# Designing a minibinder against a DUF2004 protein

The target is a DUF2004 domain-containing protein from Prevotellaceae.

Target sequence: MQTFEHKYFGKVSFDANDDAEEVWEGQVDGINVTLWYDQGADVKEEDLDRFALFLENCKDHIKEATQALIENLKEDRSYMDFHLEECKDANLPDEIAEFVSKMTVTDINLWIDSDEHSITMDFMILPEESDEILCVAFDDKGDINGVSWES

Starting binder: MDRLRRKLARFFERYRERMEEYAEEIEELIEKGALSPSLAEEYEEAARILFGMTPDEVFEYIMSFDDPEEALRELKEAFRILFRRLRQKISRQ

Structure prediction before any mutation:
């Protein structure tokens, strides 16, 4: 078991096991944040420092993610078209940038794994009515490496 | 009724596509013994659901619960967690 007293995360403990485990929960600007530990990874303080820095710059990362969502919807409109059809009463915008401007970040997930850690941001258009997620993934360098509709 | 059926159809479409993208690398990791037994078992169970059952078969199962929307939500959450774990293994190639 590894235990850290971190400036941002406080006291966190990592017990080796082969299943994913939530080891810390918090919020940034009203966004739920979960720290995940998987596969008995060896945890280093710099891993936690990197996550904390990401969260401290959350607004900038949301702006990056928003642009990635716009570019994704230009190539694959399926998430948008699904909600325009399913949520007609909501009068959702039929223009990509405007649609994305109505989406909210509901969750940020920070992953520590034996091979790599990563970060995902979950965007939703109508979280009270739809559980469909457009997930923006950031790699271990902080670069966006994908957008996916996670049903 | 139509809403749940459409949600389930989207679920199958999204995760079948995702599993096809991941299959070669994940199967390679399993062959090497690089996935934990529990993660490999979850992958194989997900494959049985996605490719061994039809969306209509899963829909009928979901509708057998007292709260089909909750049952579908739980299924979707399990798949989200699984595929995020699998992505971690693939993204390190």
């Amino acid at each position: 078991m590894q235990t850290f007293e971190h400036k941002y995360f406080g006291k966190v403990s990592f017990d080796a096991n082969d299943d994913a485990e939530e080891v810390w929960e918090g919020q940034v600007d009203g966004i739920n944040v979960t720290l995940w530990y998987d596969q008995g990874a060896d945890v280093k303080e710099e891993d936690l420092d990197r996550f904390a820095l990401f969260l401290e710059n959350c607004k900038d990362h949301i702006k990056e993610a928003t642009q990635a969502l716009i570019e994704n919807l230009k190539e694959d409109r399926s998430y948008m078209d699904f909600h325009l059809e399913e949520c007609k009463d909501a009068n959702l915008p039929d223009e990509i940038a405007e649609f994305v401007s109505k989406m909210t970040v509901t969750d940020i997930n920070l992953w520590i794994d034996s091979d790599e850690h990563s970060i995902t941001m979950d965007f939703m258009i109508l979280p009270e009515e739809s559980d469909e997620i457009l997930c923006v993934a950031f790699d271990d360098k902080g670069d966006i490496n994908g957008v996916s509709w996670e049903s | 009724m139509d809403r749940l059926r459409r949600k389930l159809a989207r679920f199958f479409e999204r995760y079948r596509e995702r599993m096809e993208e991941y299959a070669e690398e994940i199967e390679e990791l399993i062959e090497k013994g690089a996935l934990s037994p529990s993660l490999a078992e979850e992958y194989e169970e997900a494959a049985r659901i996605l490719f061994g059952m039809t969306p209509d078969e899963v829909f009928e199962y979901i509708m057998s619960f007292d709260d089909p929307e909750e049952a579908l939500r739980e299924l979707k959450e399990a798949f989200r967690i699984l595929f995020r774990r699998l992505r971690q293994k693939i993204s390190r190639q």

Every structure here is a prediction, and every binding outcome is inferred from those structures, not measured.

## Helix 2 and the binder's N-terminal end

What does P37R do in the binder's helix 2?

Result: The variant is a poorer predicted binder than the starting design, which stays the baseline. The proline grazes target D18, whereas the arginine finds no lasting partner, and neighbouring binder S36 also leaves D18. Proline's rigidity may help shape the start of this helix.

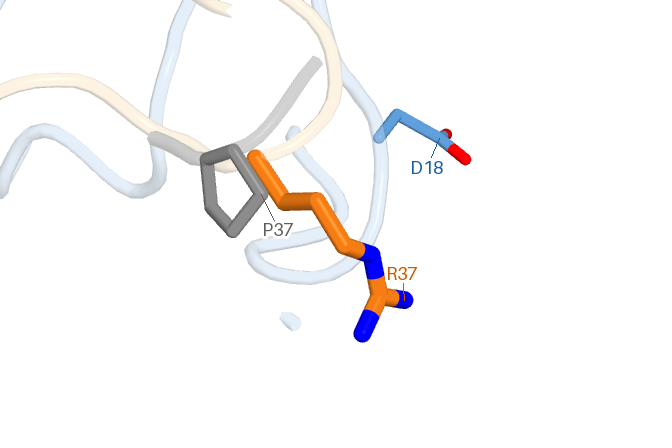
P37R near target D18, with the old side chain gray, the new one orange and target residues blue, as in all the close-ups. In every panel, a dashed line is a polar contact in that particular model; the text follows the consensus of the predictions, so the two can differ.

How does K7R fare in helix 1?

Result: Predicted affinity is much lower. The lysine has no regular contact, and the arginine only brushes target D131. Elsewhere, binder S36 and R85 lose contact with target D18 while binder K89 gains a salt bridge to target D38. These changes do not readily explain so large a drop.

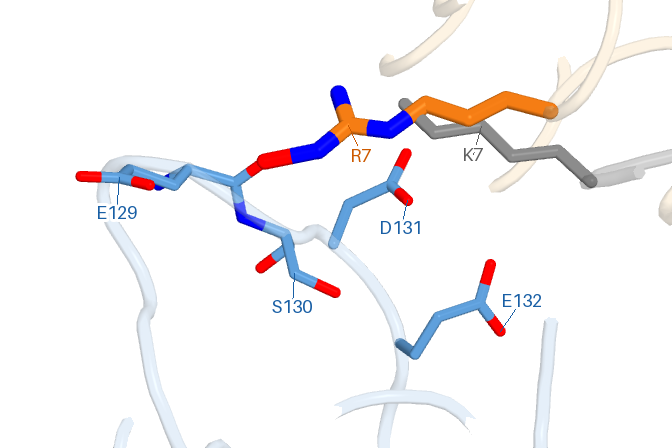
K7R beside target E129, S130, D131 and E132.

What happens with D2I+R6L+K7R+Q88N?

Result: This variant ranks higher and becomes the baseline, carrying all four swaps forward. Where the aspartate had no stable partner, binder I2 nestles against target F82, E86, C87 and S130 and makes a backbone hydrogen bond with E129. Binder L6 gives up a salt bridge to target E86 but lies against both it and F82. Binder R7 now forms a salt bridge with target D131, and N88 hydrogen-bonds to target S114, leaving the glutamine's partners W111, D113 and S118.

Covering the aromatic F82 with hydrophobic side chains is a plausible source of the gain, though no swap can be credited individually. K7R ranked far lower alone, so its setting seems to matter.

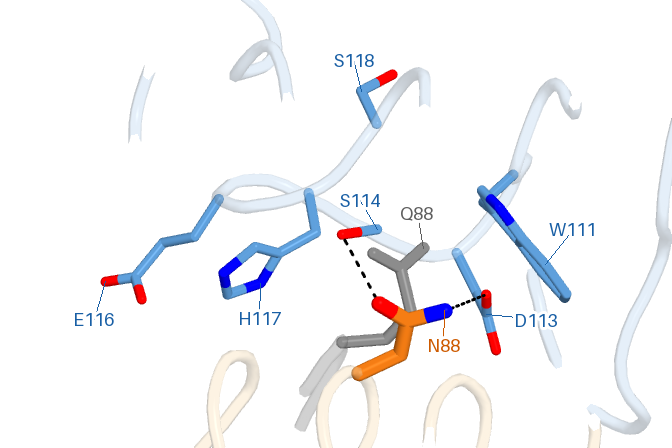
Q88N among target W111, D113, S114, H117 and S118.

## Helix 4 and the surrounding contacts

Where does S36Y+I81F+N88R+R92L leave the design?

Result: It is expected to be a much weaker binder, and its pose shifts. Binder Y36 rests against target Q39, and R88 trades a hydrogen bond to target S114 for a salt bridge to D113. However, binder F81 loses the isoleucine's hold on target W36 and W111, and L92 loses the arginine's bonds to target D113 and D115. Binder R84 and R85 each lose a salt bridge too, so the cost may be spread along helix 4.

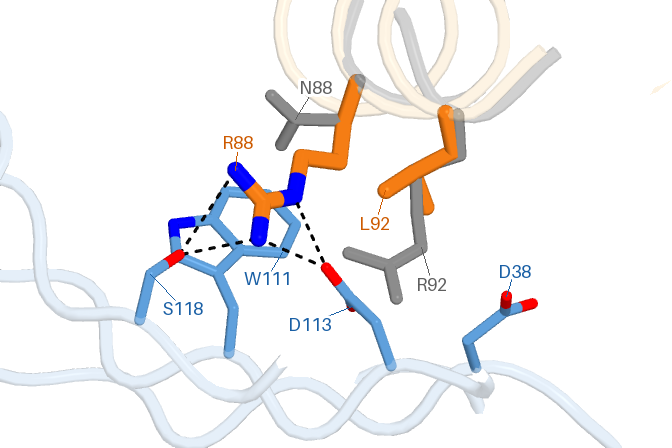
N88R and R92L near target D38, W111 and D113, with the old binder laid onto the new pose.

How does R7K+R14F+K76H+R87T compare with the baseline?

Result: It ranks lower. Binder K7 keeps the salt bridge to target D131, and F14 moves from target W149 to E150 while staying against S151. Binder H76 still touches target D131 and S151 but lacks the lysine's salt bridges to D131 and E132. Binder T87 reaches neither of the arginine's partners, target H117 and E150. Removing positive charge opposite these acids may be the cost.

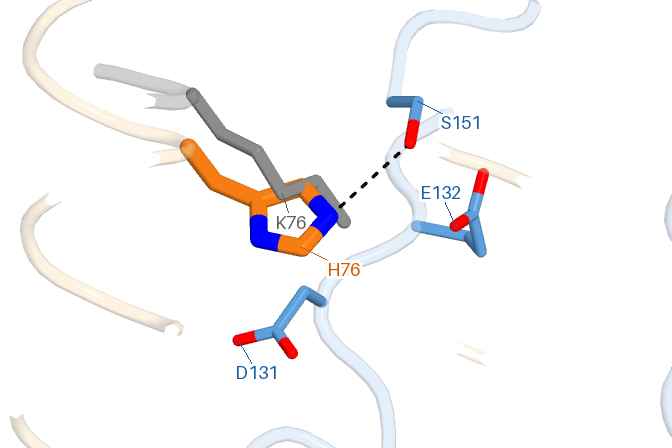
K76H facing target D131, E132 and S151.

What comes of S38D+L39F+R87L+R92A?

Result: Predicted affinity falls sharply, and the binder cannot be placed reliably. In the baseline, binder S38 hydrogen-bonds to target D19 and L39 skims it, while binder R87 and R92 form salt bridges with target E150 and D115, respectively. Adding an acid beside D19 and removing both arginines probably suits this negative surface poorly.

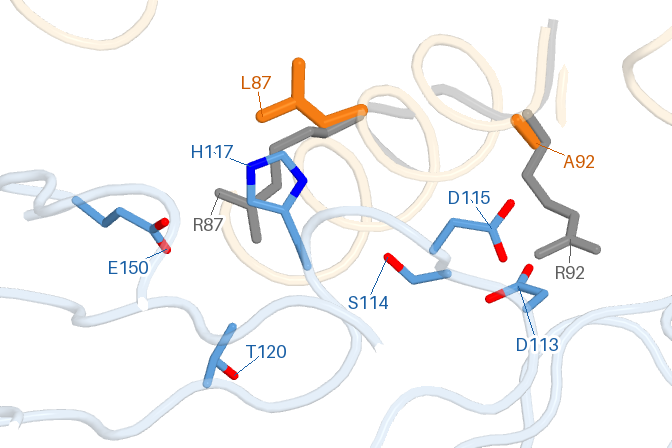
R87L and R92A near target D113, D115, H117 and E150, with the variant laid onto the earlier pose.

What is the effect of K76A in helix 4?

Result: The swap is predicted to weaken binding greatly, leaving no dependable pose. The lysine lies against target D131 and S151 and forms salt bridges with D131 and E132. Alanine has neither its reach nor its charge. The variant containing histidine here fared less badly, hinting that filling this space matters as well as charge.

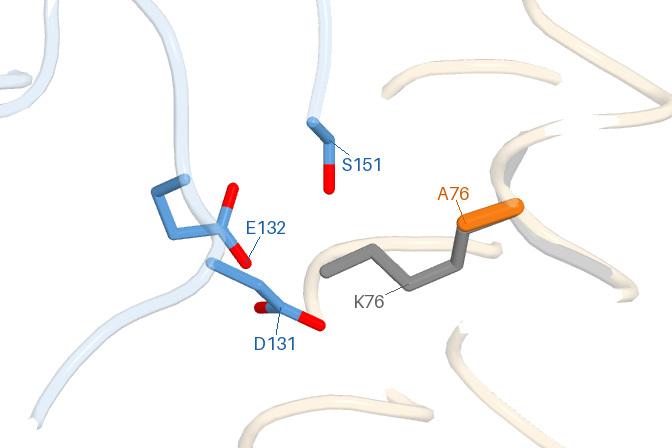
K76A by target D131, E132 and S151, with the variant laid onto the earlier pose.

And R18T+S38K+R84H+R92T?

Result: This is a poorer predicted binder. Binder T18 loses a faint contact with target S148, W149 and E150, while K38 stays beside target D19, hydrogen-bonding to its backbone. Binder H84 still leans on target W111 but loses the salt bridges to D122 and E150. Binder T92 leaves target D113 and merely grazes D115. The missing charge pairs are a likely, though unisolated, cause.

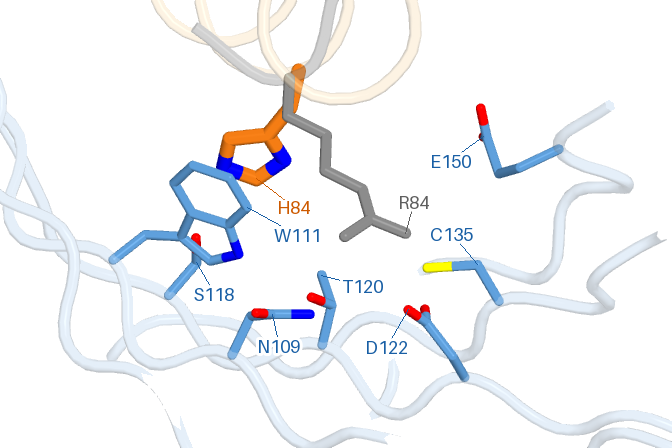
R84H near target W111, D122 and E150.

What does reversing a charge with R92E do?

Result: The variant ranks far lower, and its placement is uncertain. The arginine, near the end of helix 4, hydrogen-bonds to the backbone of target D113 and forms a salt bridge with D115. Glutamate would probably be repelled by both aspartates.

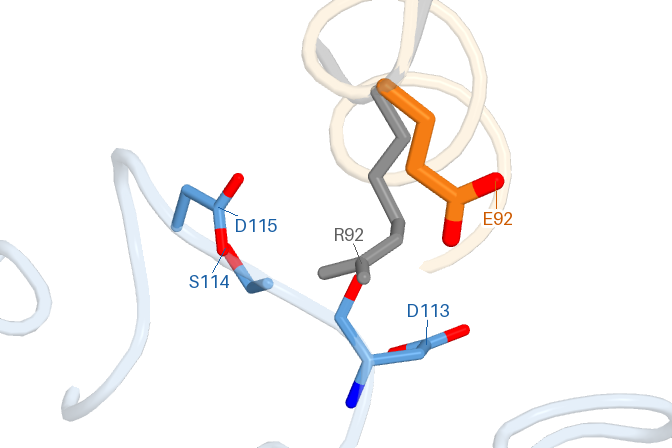
R92E beside target D113, S114 and D115, with the variant laid onto the earlier pose.

## Helix 1 and the binder's loops

How does M1Y+R10S+Y15M+N88Q perform?

Result: Predicted affinity is much lower, and the pose moves. Binder position 1 loses target E129, position 10 loses target F82 and W149, and position 15 loses target S151. Binder Q88 returns from target S114 to W111 and S118. Binder I2 also slips off target F82, C87 and E129, suggesting that the whole N-terminal end has loosened.

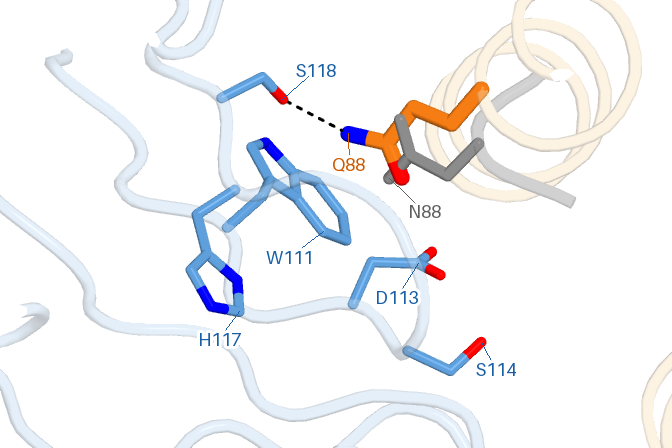
N88Q among target W111, S114 and S118.

What about Y15V by itself?

Result: The variant is a far poorer predicted binder. The tyrosine in helix 1 rests against S151, the target's last residue, and hydrogen-bonds to its backbone. Valine makes no sustained contact, although binder F11 now settles against S151. Methionine also lost this contact, so tyrosine's ring and hydroxyl seem well suited here.

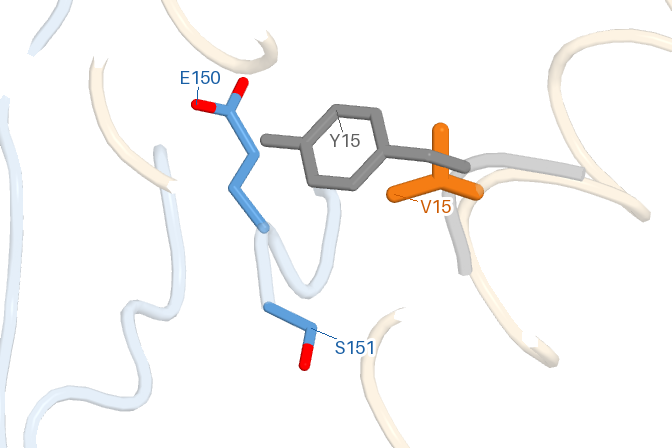
Y15V next to target E150 and S151.

What follows from I2V+F11R+R84P+R92S?

Result: Binding is predicted to weaken greatly, with no trustworthy pose. Valine shortens the binder side chain that meets target F82 and C87, and arginine replaces a ring that just reaches target S151. The other two swaps remove the arginines paired with target D122, E150 and D115. Proline may also disrupt helix 4, but these effects cannot be separated.

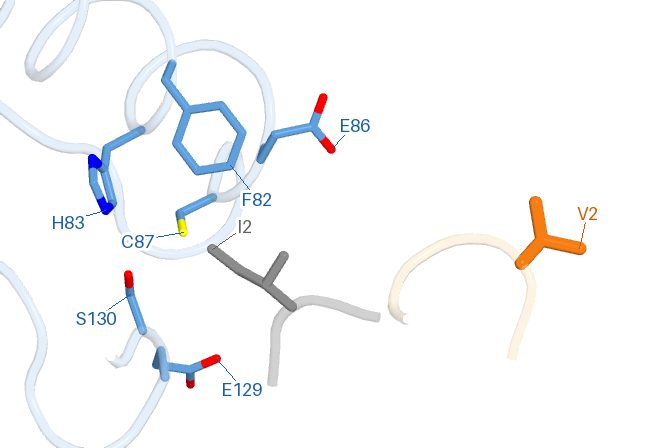
I2V near target F82, E86, C87 and E129, with the variant laid onto the earlier pose.

Does S36P, in the loop before helix 2, change anything?

Result: It ranks lower. The serine lightly touches target D19 and Q39, and the proline only Q39. Binder R80 gains a hydrogen bond to the backbone of target D131. The contacts offer little explanation; proline may constrain the loop unfavorably.

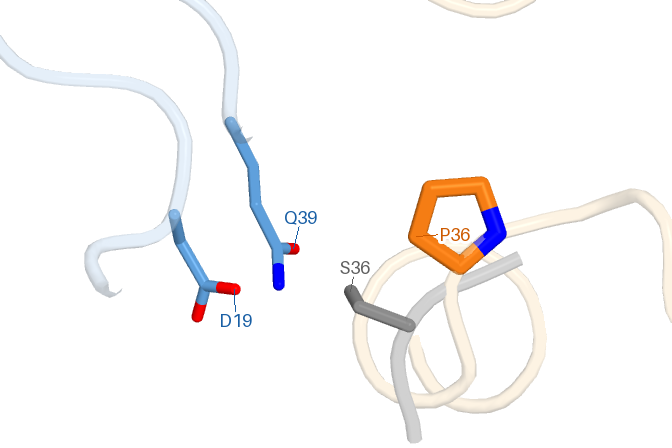
S36P near target D19 and Q39.

## The target-facing sides of helices 4 and 1

How does the design respond to R87P?

Result: It is expected to be a much weaker binder and has no reliable pose. The arginine hydrogen-bonds to target H117 and forms a salt bridge with E150. The variant containing threonine here lost both yet fell less far, so proline's tendency to break helices probably adds to the damage.

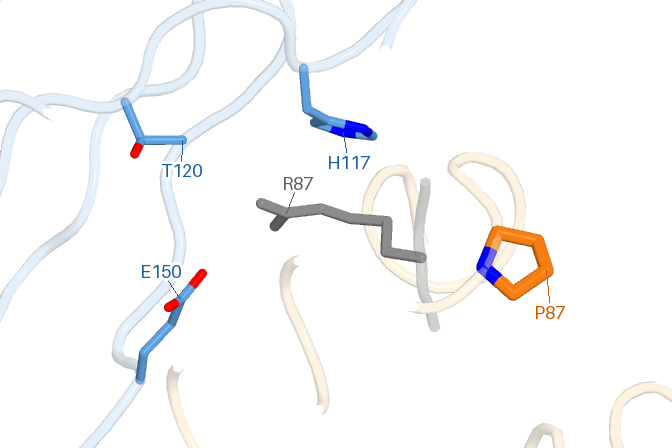
R87P by target H117, T120 and E150, with the variant laid onto the earlier pose.

What does K89D bring?

Result: Predicted affinity drops steeply, and the binder's position becomes uncertain. The lysine hydrogen-bonds to the backbone of target Q39. An aspartate side chain cannot donate that bond, and it would put negative charge near target D38 and D113, which may explain the size of the drop.

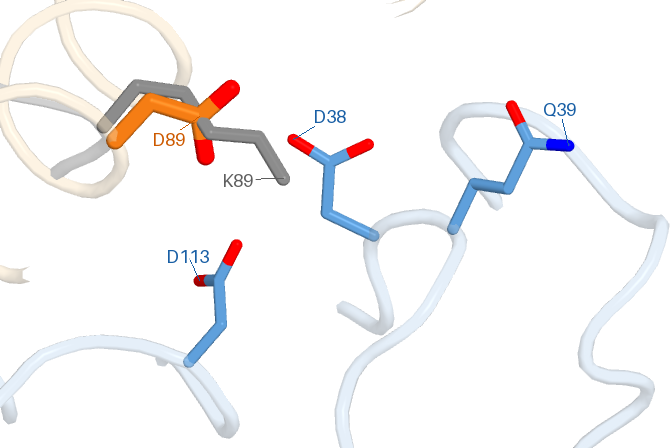
K89D near target D38, Q39 and D113, with the variant laid onto the earlier pose.

Where does R14P+I81A+R85Y+S91Y rank?

Result: It ranks far lower, with no convincing pose. In the baseline, binder R14 meets target W149 and S151, and I81 lies against target W36 and W111. Binder R85 forms a salt bridge with target D38, and S91 touches target E116. A proline within helix 1, reduced hydrophobic contact and a missing charge could all contribute.

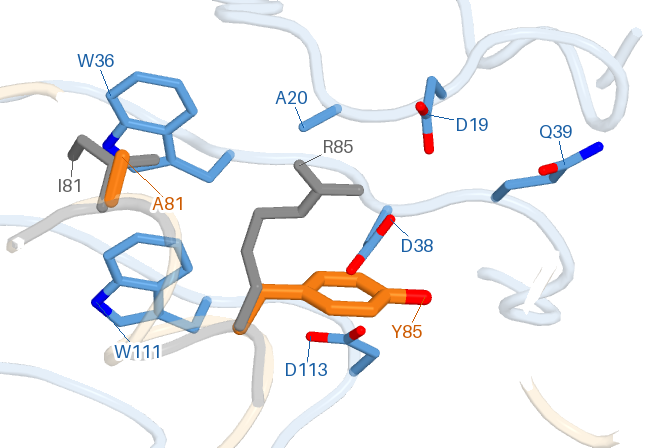
R85Y and I81A near target A20, W36, D38 and W111, with the variant laid onto the earlier pose.

What is the outcome of R14Y in helix 1?

Result: The swap is predicted to strengthen binding and joins the baseline. The arginine touches target W149 and S151 and hydrogen-bonds to the W149 backbone. Tyrosine gives up that bond and lies against target E150 and S151, where a flat ring may fit better. Phenylalanine made the same contacts in a lower-ranked variant, but three other swaps accompanied it, so the hydroxyl's role is unknown.

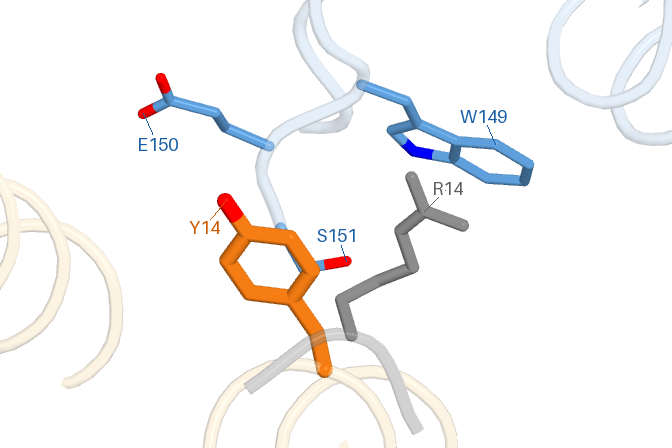
R14Y beside target W149, E150 and S151.

How does R10K+F11M+Y14W+K89S fare?

Result: The variant is a much poorer predicted binder, and no pose stands out as credible. In the baseline, binder R10 lies against target F82 and W149, F11 brushes target S151, Y14 covers target E150 and S151, and K89 touches target D38. Lysine lacks arginine's flat end and tryptophan may crowd the site, but no single cause is isolated.

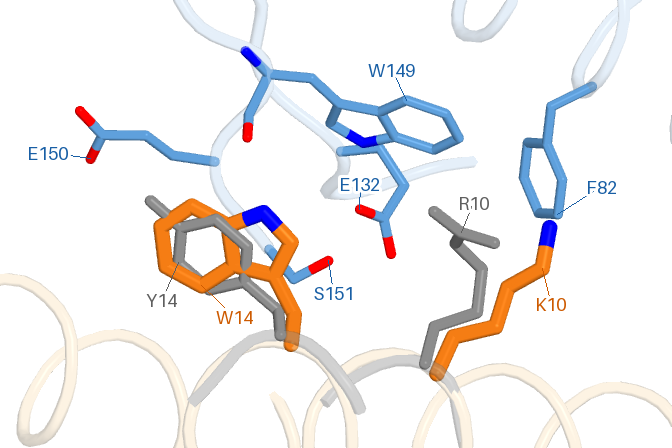
Y14W and R10K near target F82, W149, E150 and S151, with the variant laid onto the earlier pose.

## The interface as a whole

The best design carries D2I+R6L+K7R+Q88N+R14Y. It ranks higher than the starting design and has a confidently predicted interface.

Final binder: MIRLRLRLARFFEYYRERMEEYAEEIEELIEKGALSPSLAEEYEEAARILFGMTPDEVFEYIMSFDDPEEALRELKEAFRILFRRLRNKISRQ

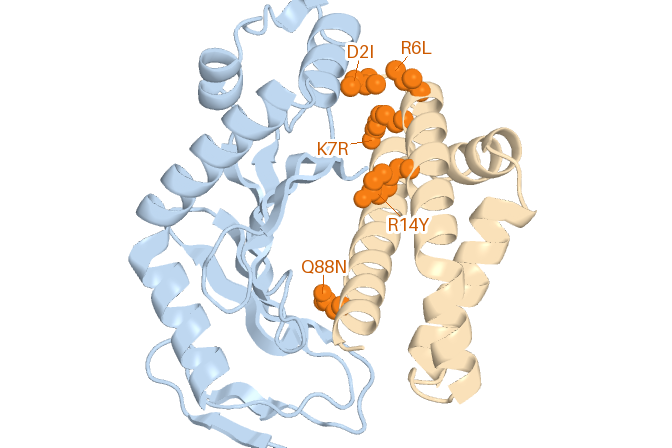
The final complex, with the target pale blue, the binder pale orange and side chains that differ from the start as orange spheres.

The predictions favor a binder that covers this target's exposed aromatic residues and meets its many acids with positive charge. Hydrophobic I2 and L6, together with R10, cover target F82, while binder I81 meets target W36. Tyrosines at binder positions 14 and 15 suit the target's C-terminal end, and each is supported by a single swap.

Along the binder's helix 4, long basic side chains are favored: K76 for target D131 and E132, R84 for D122 and E150, R85 and K89 for D38, R87 for E150, and R92 for the D113 loop. Binder R7 and N88 add polar contacts with target D131 and S114, although their benefit is not isolated, and neither is that of I2, L6, R10, I81, R84 or R85.

The predictions argue against acids at binder positions 89 and 92, small side chains at 15 and 76, proline at 36 or within helix 4, and arginine in place of P37.